A lysine projecting from a helix marked the binding site on anaerobic nitrite reductase Glb1-2 from Lotus japonicus. Several side chains of the starting nanobody gathered around it, while the tip of CDR3 reached toward a neighbouring helix.

Target sequence: MAENTTTIAFTEEQEALVVKSWNAMKKDSAELSFKFFSKILEIAPPAKQLFSFLRDSEVPLDQNPKLKPHAMSVFLMTCESAAQLRKEGKVTVRESNLKKLGATHFKKGVIPEHFEVTKQALLDTIKEAVPELWSLELKDAWAIAHDQLASAIIAEMKPES

Starting nanobody: QVQLVESGGGLVQSGDSLRLSCTASGRISDFDLMGWYRQAPGKRRELVADIYDDGETVYADSVKGRFTISRDNTKDTVYLQMNSLKPEDTAVYYCNAFDAFGADDYWGKGTQVTVSS

Backbone model:
């Protein structure tokens, strides 16, 4: 049967590419998560204002004790979600975490268009991290995975209570 | 939403020791980072010490070797042992809990430490 409702569904080949590249990057997660977050701020400097620990701080990014754990949490969630995406063809992040993420982004004034910034930052990070694995196919696989996570978060972008 | 309550501040003389405590209304193991910050009159709030959930610590240069941060997850309490206090350590000391997932800071109301010469 032709299953054409979401032709961008994550294929077995795309899963293999994401899993292979994530496994190659995983040991460097601390460095890569910092690069990822730094690229977000390079692409969209006003995003700094969304984070109290950046807004109120004069320390360099690489010396901010809250940046690293936050960047790591976001990067790991994104990459682990991508690596598990094919299991159900959907995001596997817990519903309660998605609701918290959605509410937080809504409260901070994030709009859906901002996730294009995180997508570009992610793709640039992966390209630099594993250039030997980089291809149009790898780029497309990660973009799909990112967009499905972003869509799940966007669906929860509403006031708490 | 967690509430943080500091205690142990006071007036002491140069060279004395104090131990600050910060008790959370919820589990401190739910936070990636717990810490102590301080703010002297006319100055910005600055980091004193942080402790990660894995036990790794970070200290401001001005307090290294004199201050020790620790945590007790069974009591949901974070401590700051302050030895060899100096007048320059005079400030309001604030407890901080950081949830890295949501990038959320939680702050106590602070406790005054005054070190006379």
């Amino acid at each position: 049967m032709a299953e054409n409702t979401t032709t961008i569904a994550f294929t077995e080949e795309q899963e293999a590419l994401v899993v292979k590249s994530w496994n190659a990057m995983k040991k460097d997660s601390a460095e890569l998560s910092f690069k990822f977050f730094s690229k977000i701020l390079e692409i969209a400097p006003p995003a700094k204002q969304l984070f109290s620990f950046l807004r109120d701080s004069e320390v360099p990014l690489d010396q901010n004790p809250k940046l690293k754990p936050h960047a790591m949490s976001v990067f790991l969630m994104t990459c682990e979600s991508a690596a598990q995406l094919r299991k159900e063809g959907k995001v596997t992040v817990r519903e309660s975490n998605l609701k918290k993420l959605g509410a937080t982004h809504f409260k901070k004034g994030v709009i859906p268009e901002h996730f294009e910034v995180t997508k570009q930052a992610l793709l640039d990070t992966i390209k630099e991290a594993v250039p030997e694995l980089w291809s149009l196919e790898l780029k497309d696989a990660w973009a799909i995975a990112h967009d499905q996570l972003a869509s799940a978060i966007i669906a929860e972008m509403k006031p708490e209570s | 939403q967690v509430q943080l309550v500091e205690s142990g501040g006071g007036l002491v003389q140069s060279g004395d020791s104090l131990r600050l405590s910060c008790t959370a209304s919820g589990r401190i193991s739910d936070f990636d980072l717990m810490g102590w910050y301080r703010q002297a009159p006319g100055k910005r709030r600055e980091l004193v010490a942080d402790i990660y959930d894995d036990g790794e610590t970070v200290y401001a240069d001005s307090v290294k070797g004199r201050f020790t941060i620790s945590r007790d997850n069974t009591k949901d309490t974070v401590y700051l042992q302050m030895n060899s206090l100096k007048p320059e350590d005079t400030a309001v000391y604030y407890c901080n809990a950081f949830d890295a997932f949501g990038a959320d800071d939680y702050w106590g109301k602070g406790t005054q430490v005054t070190v006379s010469s």

All structures and outcomes here were computed, so each verdict came from a prediction rather than an experiment. Numbering runs sequentially along each chain, not by an antibody scheme.

That lysine, target K66, touched binder L33, N96, F98 and D105. Every substitution below was made in the binder and judged against the running best.

## Round 1: G102M

G102, in CDR3, only grazed target K100, T104 and K108. Methionine was predicted to stabilize the complex, and the variant became the running best. M102 packed against target K100, L101 and T104, its backbone hydrogen-bonded to target K108, and binder D104 gained a salt bridge to that same residue. The long nonpolar side chain probably covered surface that glycine had left bare.

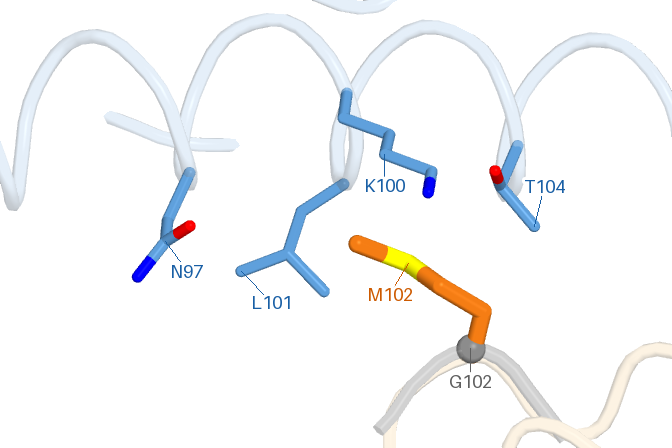
G102M beside target N97, K100, L101 and T104, with the old side chain gray, the new one orange and target residues blue. Here and below, any dashes link polar atoms that lie close in one sampled model; some don't hold up in repeat predictions, and the text doesn't count them.

## Round 2: F98I/F101V

In CDR3, F98 lay against target F53 and K66, and F101 against target S73, M77 and L101. Exchanging both rings for smaller, branched side chains was predicted to destabilize the complex greatly. No reliable pose emerged. Lost packing was a plausible cause, though the two substitutions could not be separated.

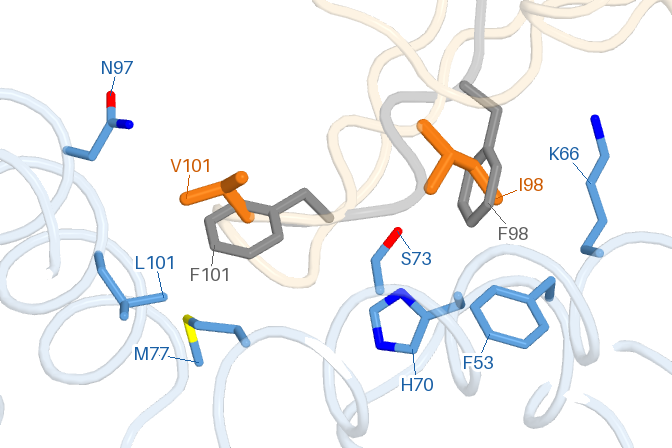
F98I/F101V with target F53, K66, S73, M77 and L101.

## Round 3: L33G

L33, in CDR1, rested on target P65 and K66. Removing its side chain was predicted to destabilize the complex severely, and the binder could not be placed with confidence. Leucine likely supplied a nonpolar partner for the proline ring and the hydrocarbon stem of the lysine.

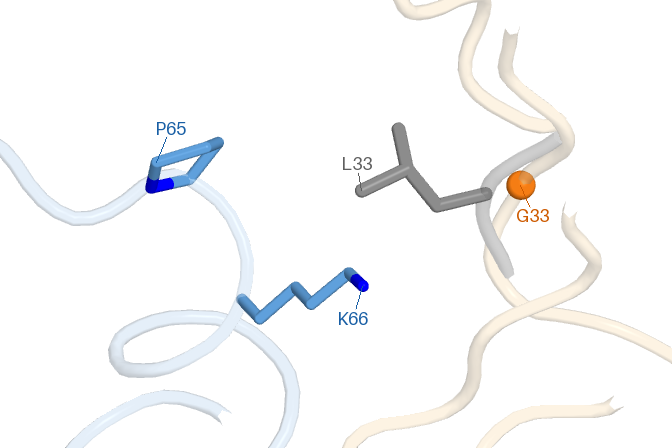
L33G, laid onto the earlier design's pose, beside target P65 and K66.

## Round 4: F98R/F101V

Arginine replaced the ring touching target F53 and K66, and valine the ring touching target S73, M77 and L101. A large destabilization was predicted, with no dependable pose. Besides sacrificing packing, the pair may have put a positive charge uncomfortably near target K66.

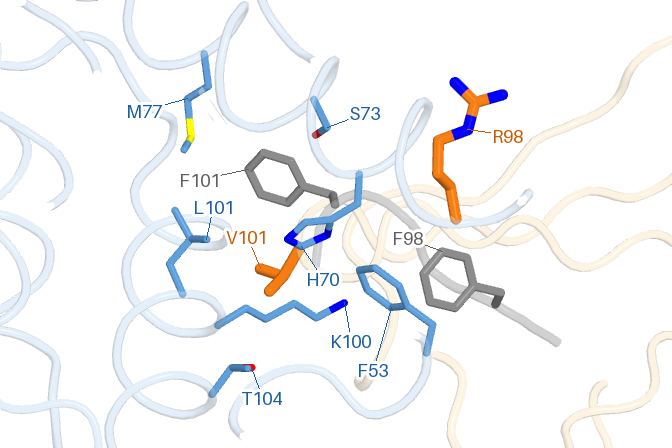
F98R/F101V with target F53, H70, M77 and L101.

## Round 5: F98M

This substitution changed only F98, the neighbour of target F53 and K66. Methionine was predicted to destabilize the complex sharply, leaving its geometry uncertain. Hydrophobicity alone was apparently insufficient: a flat, rigid ring may have fitted against those target side chains as a flexible chain could not.

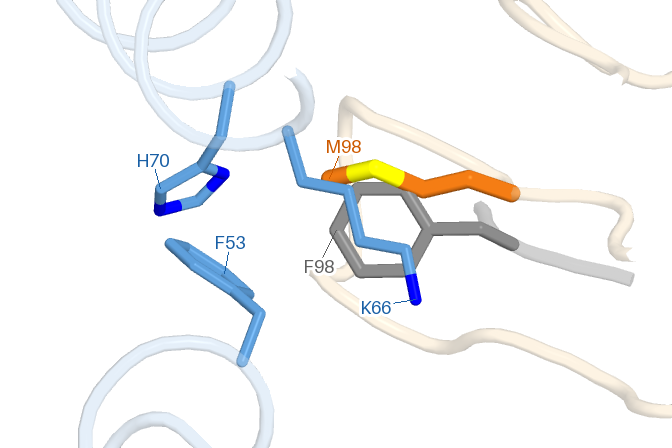
F98M near target F53, K66 and H70.

## Round 6: L33Y/D50E/A103Q/D104E

Binder L33 contacted target P65 and K66, while D50 in CDR2 brushed P65. In CDR3, A103 touched target H70, and both its backbone and the charge of D104 engaged target K108. Together the substitutions were predicted to destabilize the complex heavily. All four added bulk, so crowding was possible, but no trustworthy pose was available to show it.

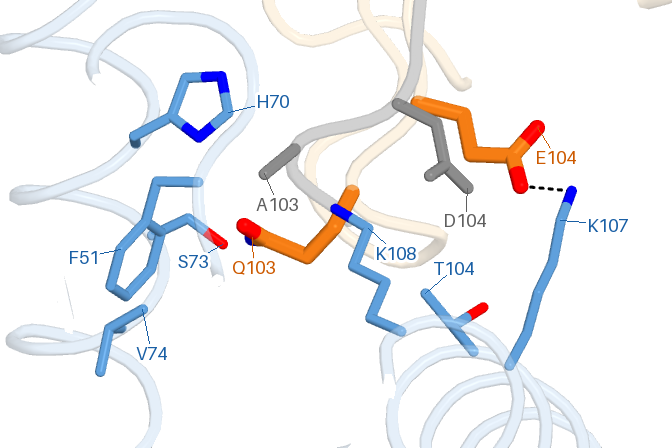
A103Q/D104E with target F51, H70, K107 and K108.

## Round 7: M102P

Binder M102 lay across target K100, L101 and T104. Proline was predicted to destabilize the complex, so methionine stayed. P102 kept the contact with target T104 and the backbone hydrogen bond to K108, but lost the other two partners. Its compact ring probably lacked the necessary reach.

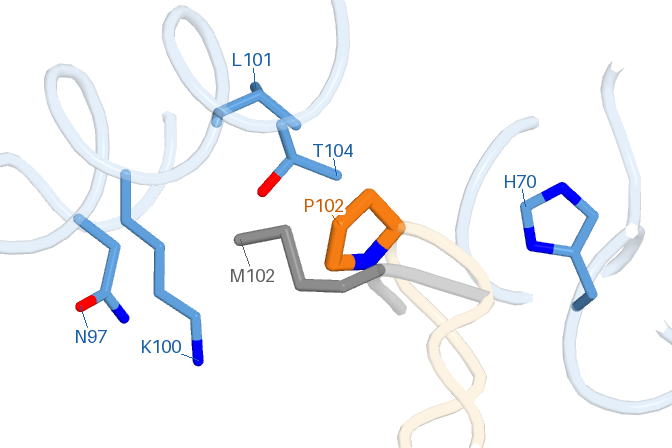
M102P beside target K100, L101 and T104.

## Round 8: F98N/A103G

Binder F98 met target F53 and K66, while A103 met target H70 and, through its backbone, K108. The pair was predicted to destabilize the complex strongly, and no clear pose remained. Losing the ring may have sufficed, as in round 5, although glycine could also have loosened the loop.

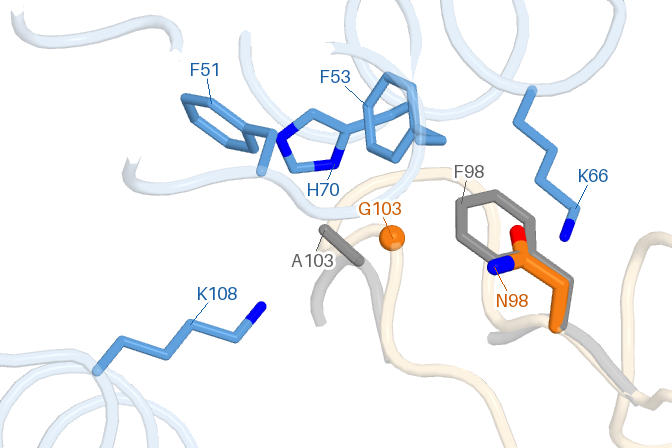
F98N/A103G, laid onto the earlier design's pose, with target F53, K66, H70 and K108.

## Round 9: N96W/A100Q

In CDR3, N96 hydrogen-bonded to target K66, and A100 sat on target P69 with its backbone bonded to H70. Enlarging both was predicted to destabilize the complex greatly. With the pose unresolved, a lost hydrogen bond and crowding at either position remained possible explanations.

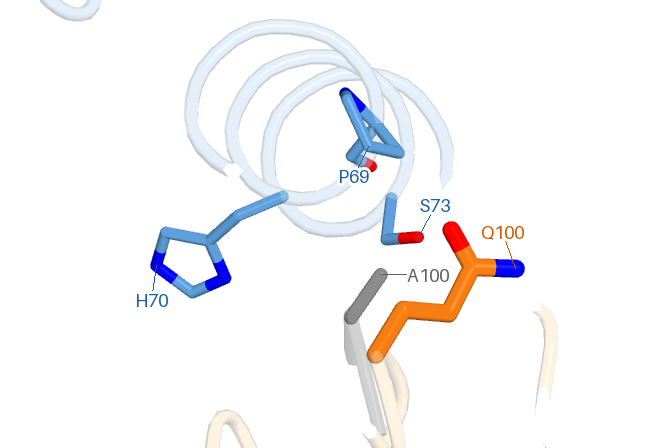
A100Q, laid onto the earlier design's pose, near target P69, H70 and S73.

## Round 10: Y52W/F101D/A103P/D105E

Binder Y52, in CDR2, contacted target P65 and P69, and F101 covered the patch around target M77. Binder A103 touched target H70 and K108, and D105 bonded to target S52 and K66. Predicted stability was essentially unchanged, and the running best was retained.

The binder, however, adopted a different pose. W52 now met target A103, T104 and K107, and D101 hydrogen-bonded to target S52. P103 covered target M77 and L101, while E105 formed a salt bridge with target K100. The tie therefore said little about how these substitutions would suit the original arrangement.

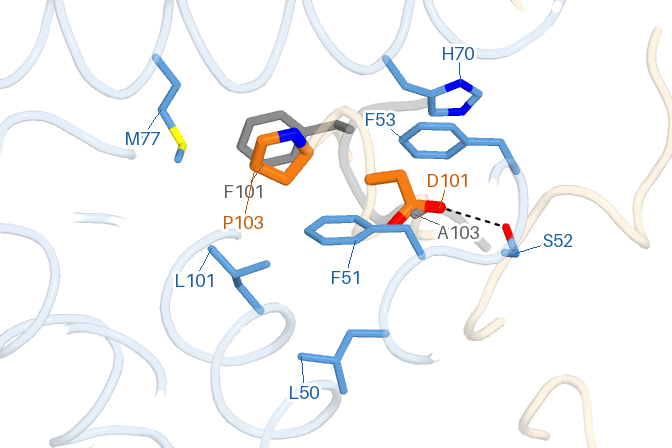
F101D/A103P with target S52, F53, H70, M77 and L101.

## Round 11: N96T

Binder N96, the hydrogen-bond partner of target K66, was changed alone. Threonine was predicted to destabilize the complex severely and gave no reliable pose. Although polar, it is shorter and branches near the backbone, so its oxygen may have fallen short of the lysine.

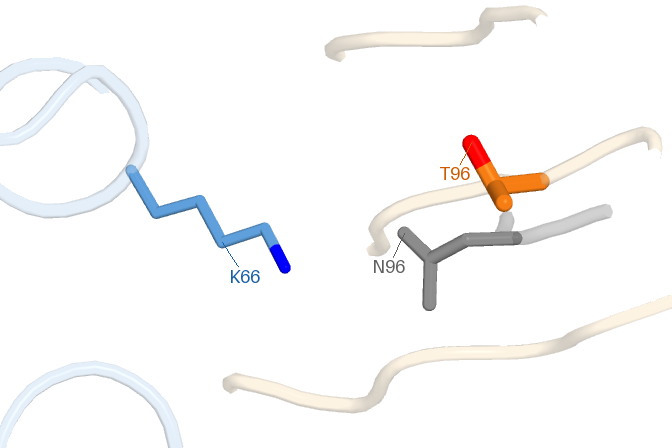
N96T beside target K66.

## Round 12: N96D/F101L

Aspartate replaced the amide bonded to target K66, and leucine the ring against target S73, M77 and L101. The pair was predicted to stabilize the complex and was carried forward. D96 formed a salt bridge with target K66, plausibly because it preserved asparagine's shape while adding a complementary charge. Binder L101 kept the ring's partners and added target V74, although M102 lost target T104. Either substitution, or both, could have produced the gain.

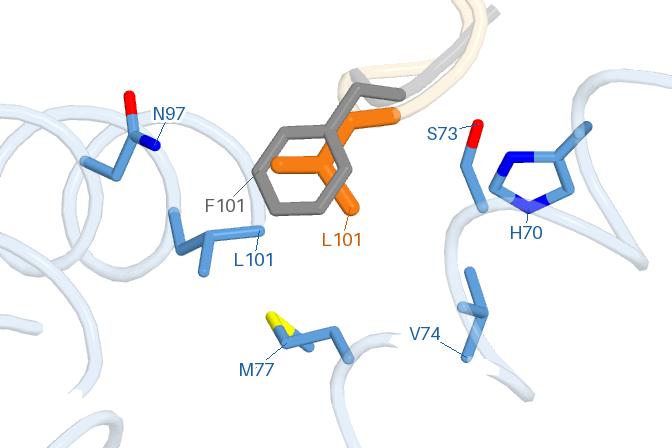
F101L among target S73, V74, M77 and L101.

## Round 13: E56R/V58I

Neither E56 nor V58, both in CDR2, had a consistent target contact. The substitutions were predicted to leave stability about the same and were not kept. R56 found no partner and I58 merely skimmed target P65, as might be expected at the interface's edge.

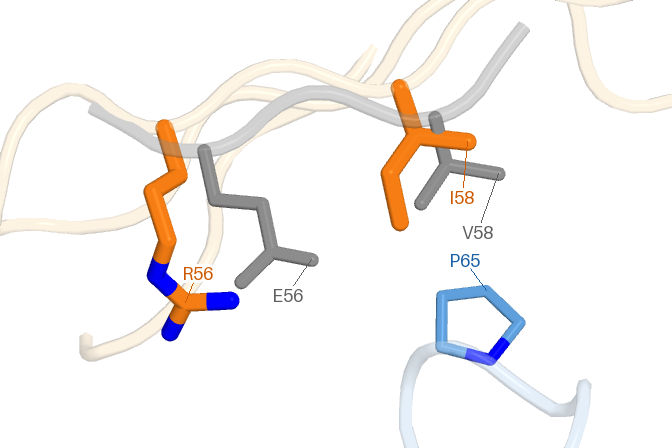
E56R/V58I with target P65.

## Round 14: D50N/Y52F/L101Y/D105E

Binder D50 and Y52 lay against target P65, with Y52 also bonding to its backbone and touching P69. Binder L101 occupied the patch around target V74 and M77, and D105 paired with target K66. The predicted effect was neutral, so the running best stood.

F52 lost the hydrogen bond and most of its packing, and Y101 lost target V74. E105 kept the salt bridge and added hydrogen bonds to target S52 and F53, but approached the like charge of target D56. Gains and losses may have cancelled.

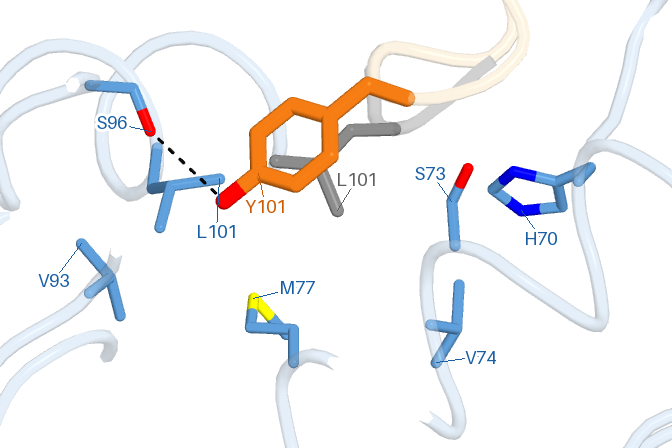
L101Y among target S73, V74, M77 and L101.

## Round 15: M34V/D50I/D53S/G55D

Of M34 in CDR1 and D50, D53 and G55 in CDR2, only D50 consistently touched the target, at P65. This set was predicted to stabilize the complex and became the running best. I50 still contacted target P65, binder L33 and Y52 stopped packing there, and M102 gained target N97. Isoleucine probably suited the nonpolar proline better than a charged group did, but the other three substitutions could have helped indirectly.

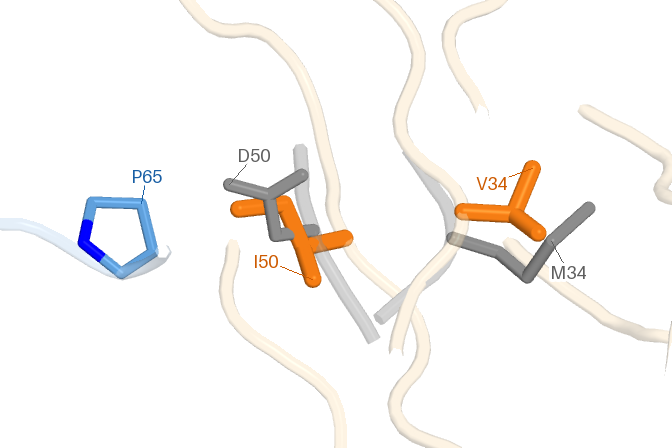
M34V/D50I with target P65.

## Round 16: D32S/L33V/Y52R/A100V

In CDR1, D32 grazed target S73 and L33 touched target K66. Binder Y52 and A100 both rested on target P69, hydrogen-bonding to P65 and H70 respectively. The combination was predicted to destabilize the complex greatly and was dropped.

S32 and R52 had no lasting contacts, V33 shifted to target P69, and V100 kept its backbone bond. Binder Y37 gained a hydrogen bond to target K66, and D104 gained salt bridges to target K107 and K108. These additions apparently could not offset the losses, perhaps chiefly those at positions 33 and 52.

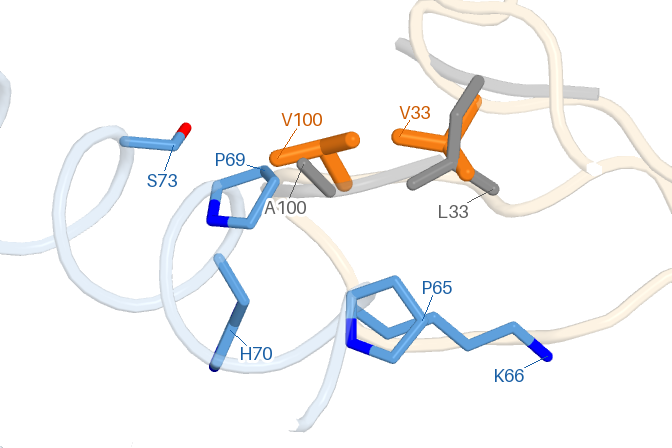
L33V/A100V with target P65, K66, P69 and H70.

## What the target wanted

The overall best came from round 15 and carried M34V/D50I/D53S/G55D/N96D/F101L/G102M. Its complex was confidently modelled and predicted to be far more stable than the starting one.

Final nanobody: QVQLVESGGGLVQSGDSLRLSCTASGRISDFDLVGWYRQAPGKRRELVAIIYSDDETVYADSVKGRFTISRDNTKDTVYLQMNSLKPEDTAVYYCDAFDALMADDYWGKGTQVTVSS

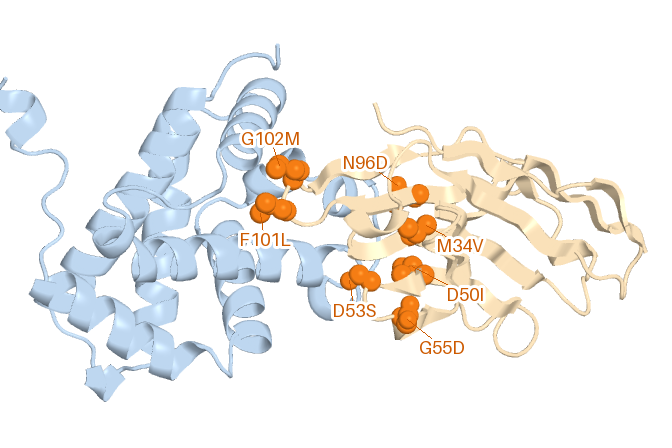
The whole final complex, with the target pale blue, the binder pale orange and side chains that differ from the start as orange spheres.

The predictions favored surrounding target K66 with both charge and packing: acidic side chains at binder positions 96 and 105, leucine at 33, and phenylalanine at 98, which also met target F53 and H70. At the CDR3 tip, they favored a sizeable hydrophobic residue at 101 against target V74 and M77, and a long nonpolar one at 102 against target K100 and L101. Binder I50 and Y52 covered target P65 and P69, and alanines at 100 and 103 fitted beside target H70, though these four positions were only varied in combinations.

The clearest changes to avoid, each isolated by a single substitution, were stripping the side chain from binder position 33, trading the ring at 98 for a flexible chain, and placing threonine at 96 or proline at 102.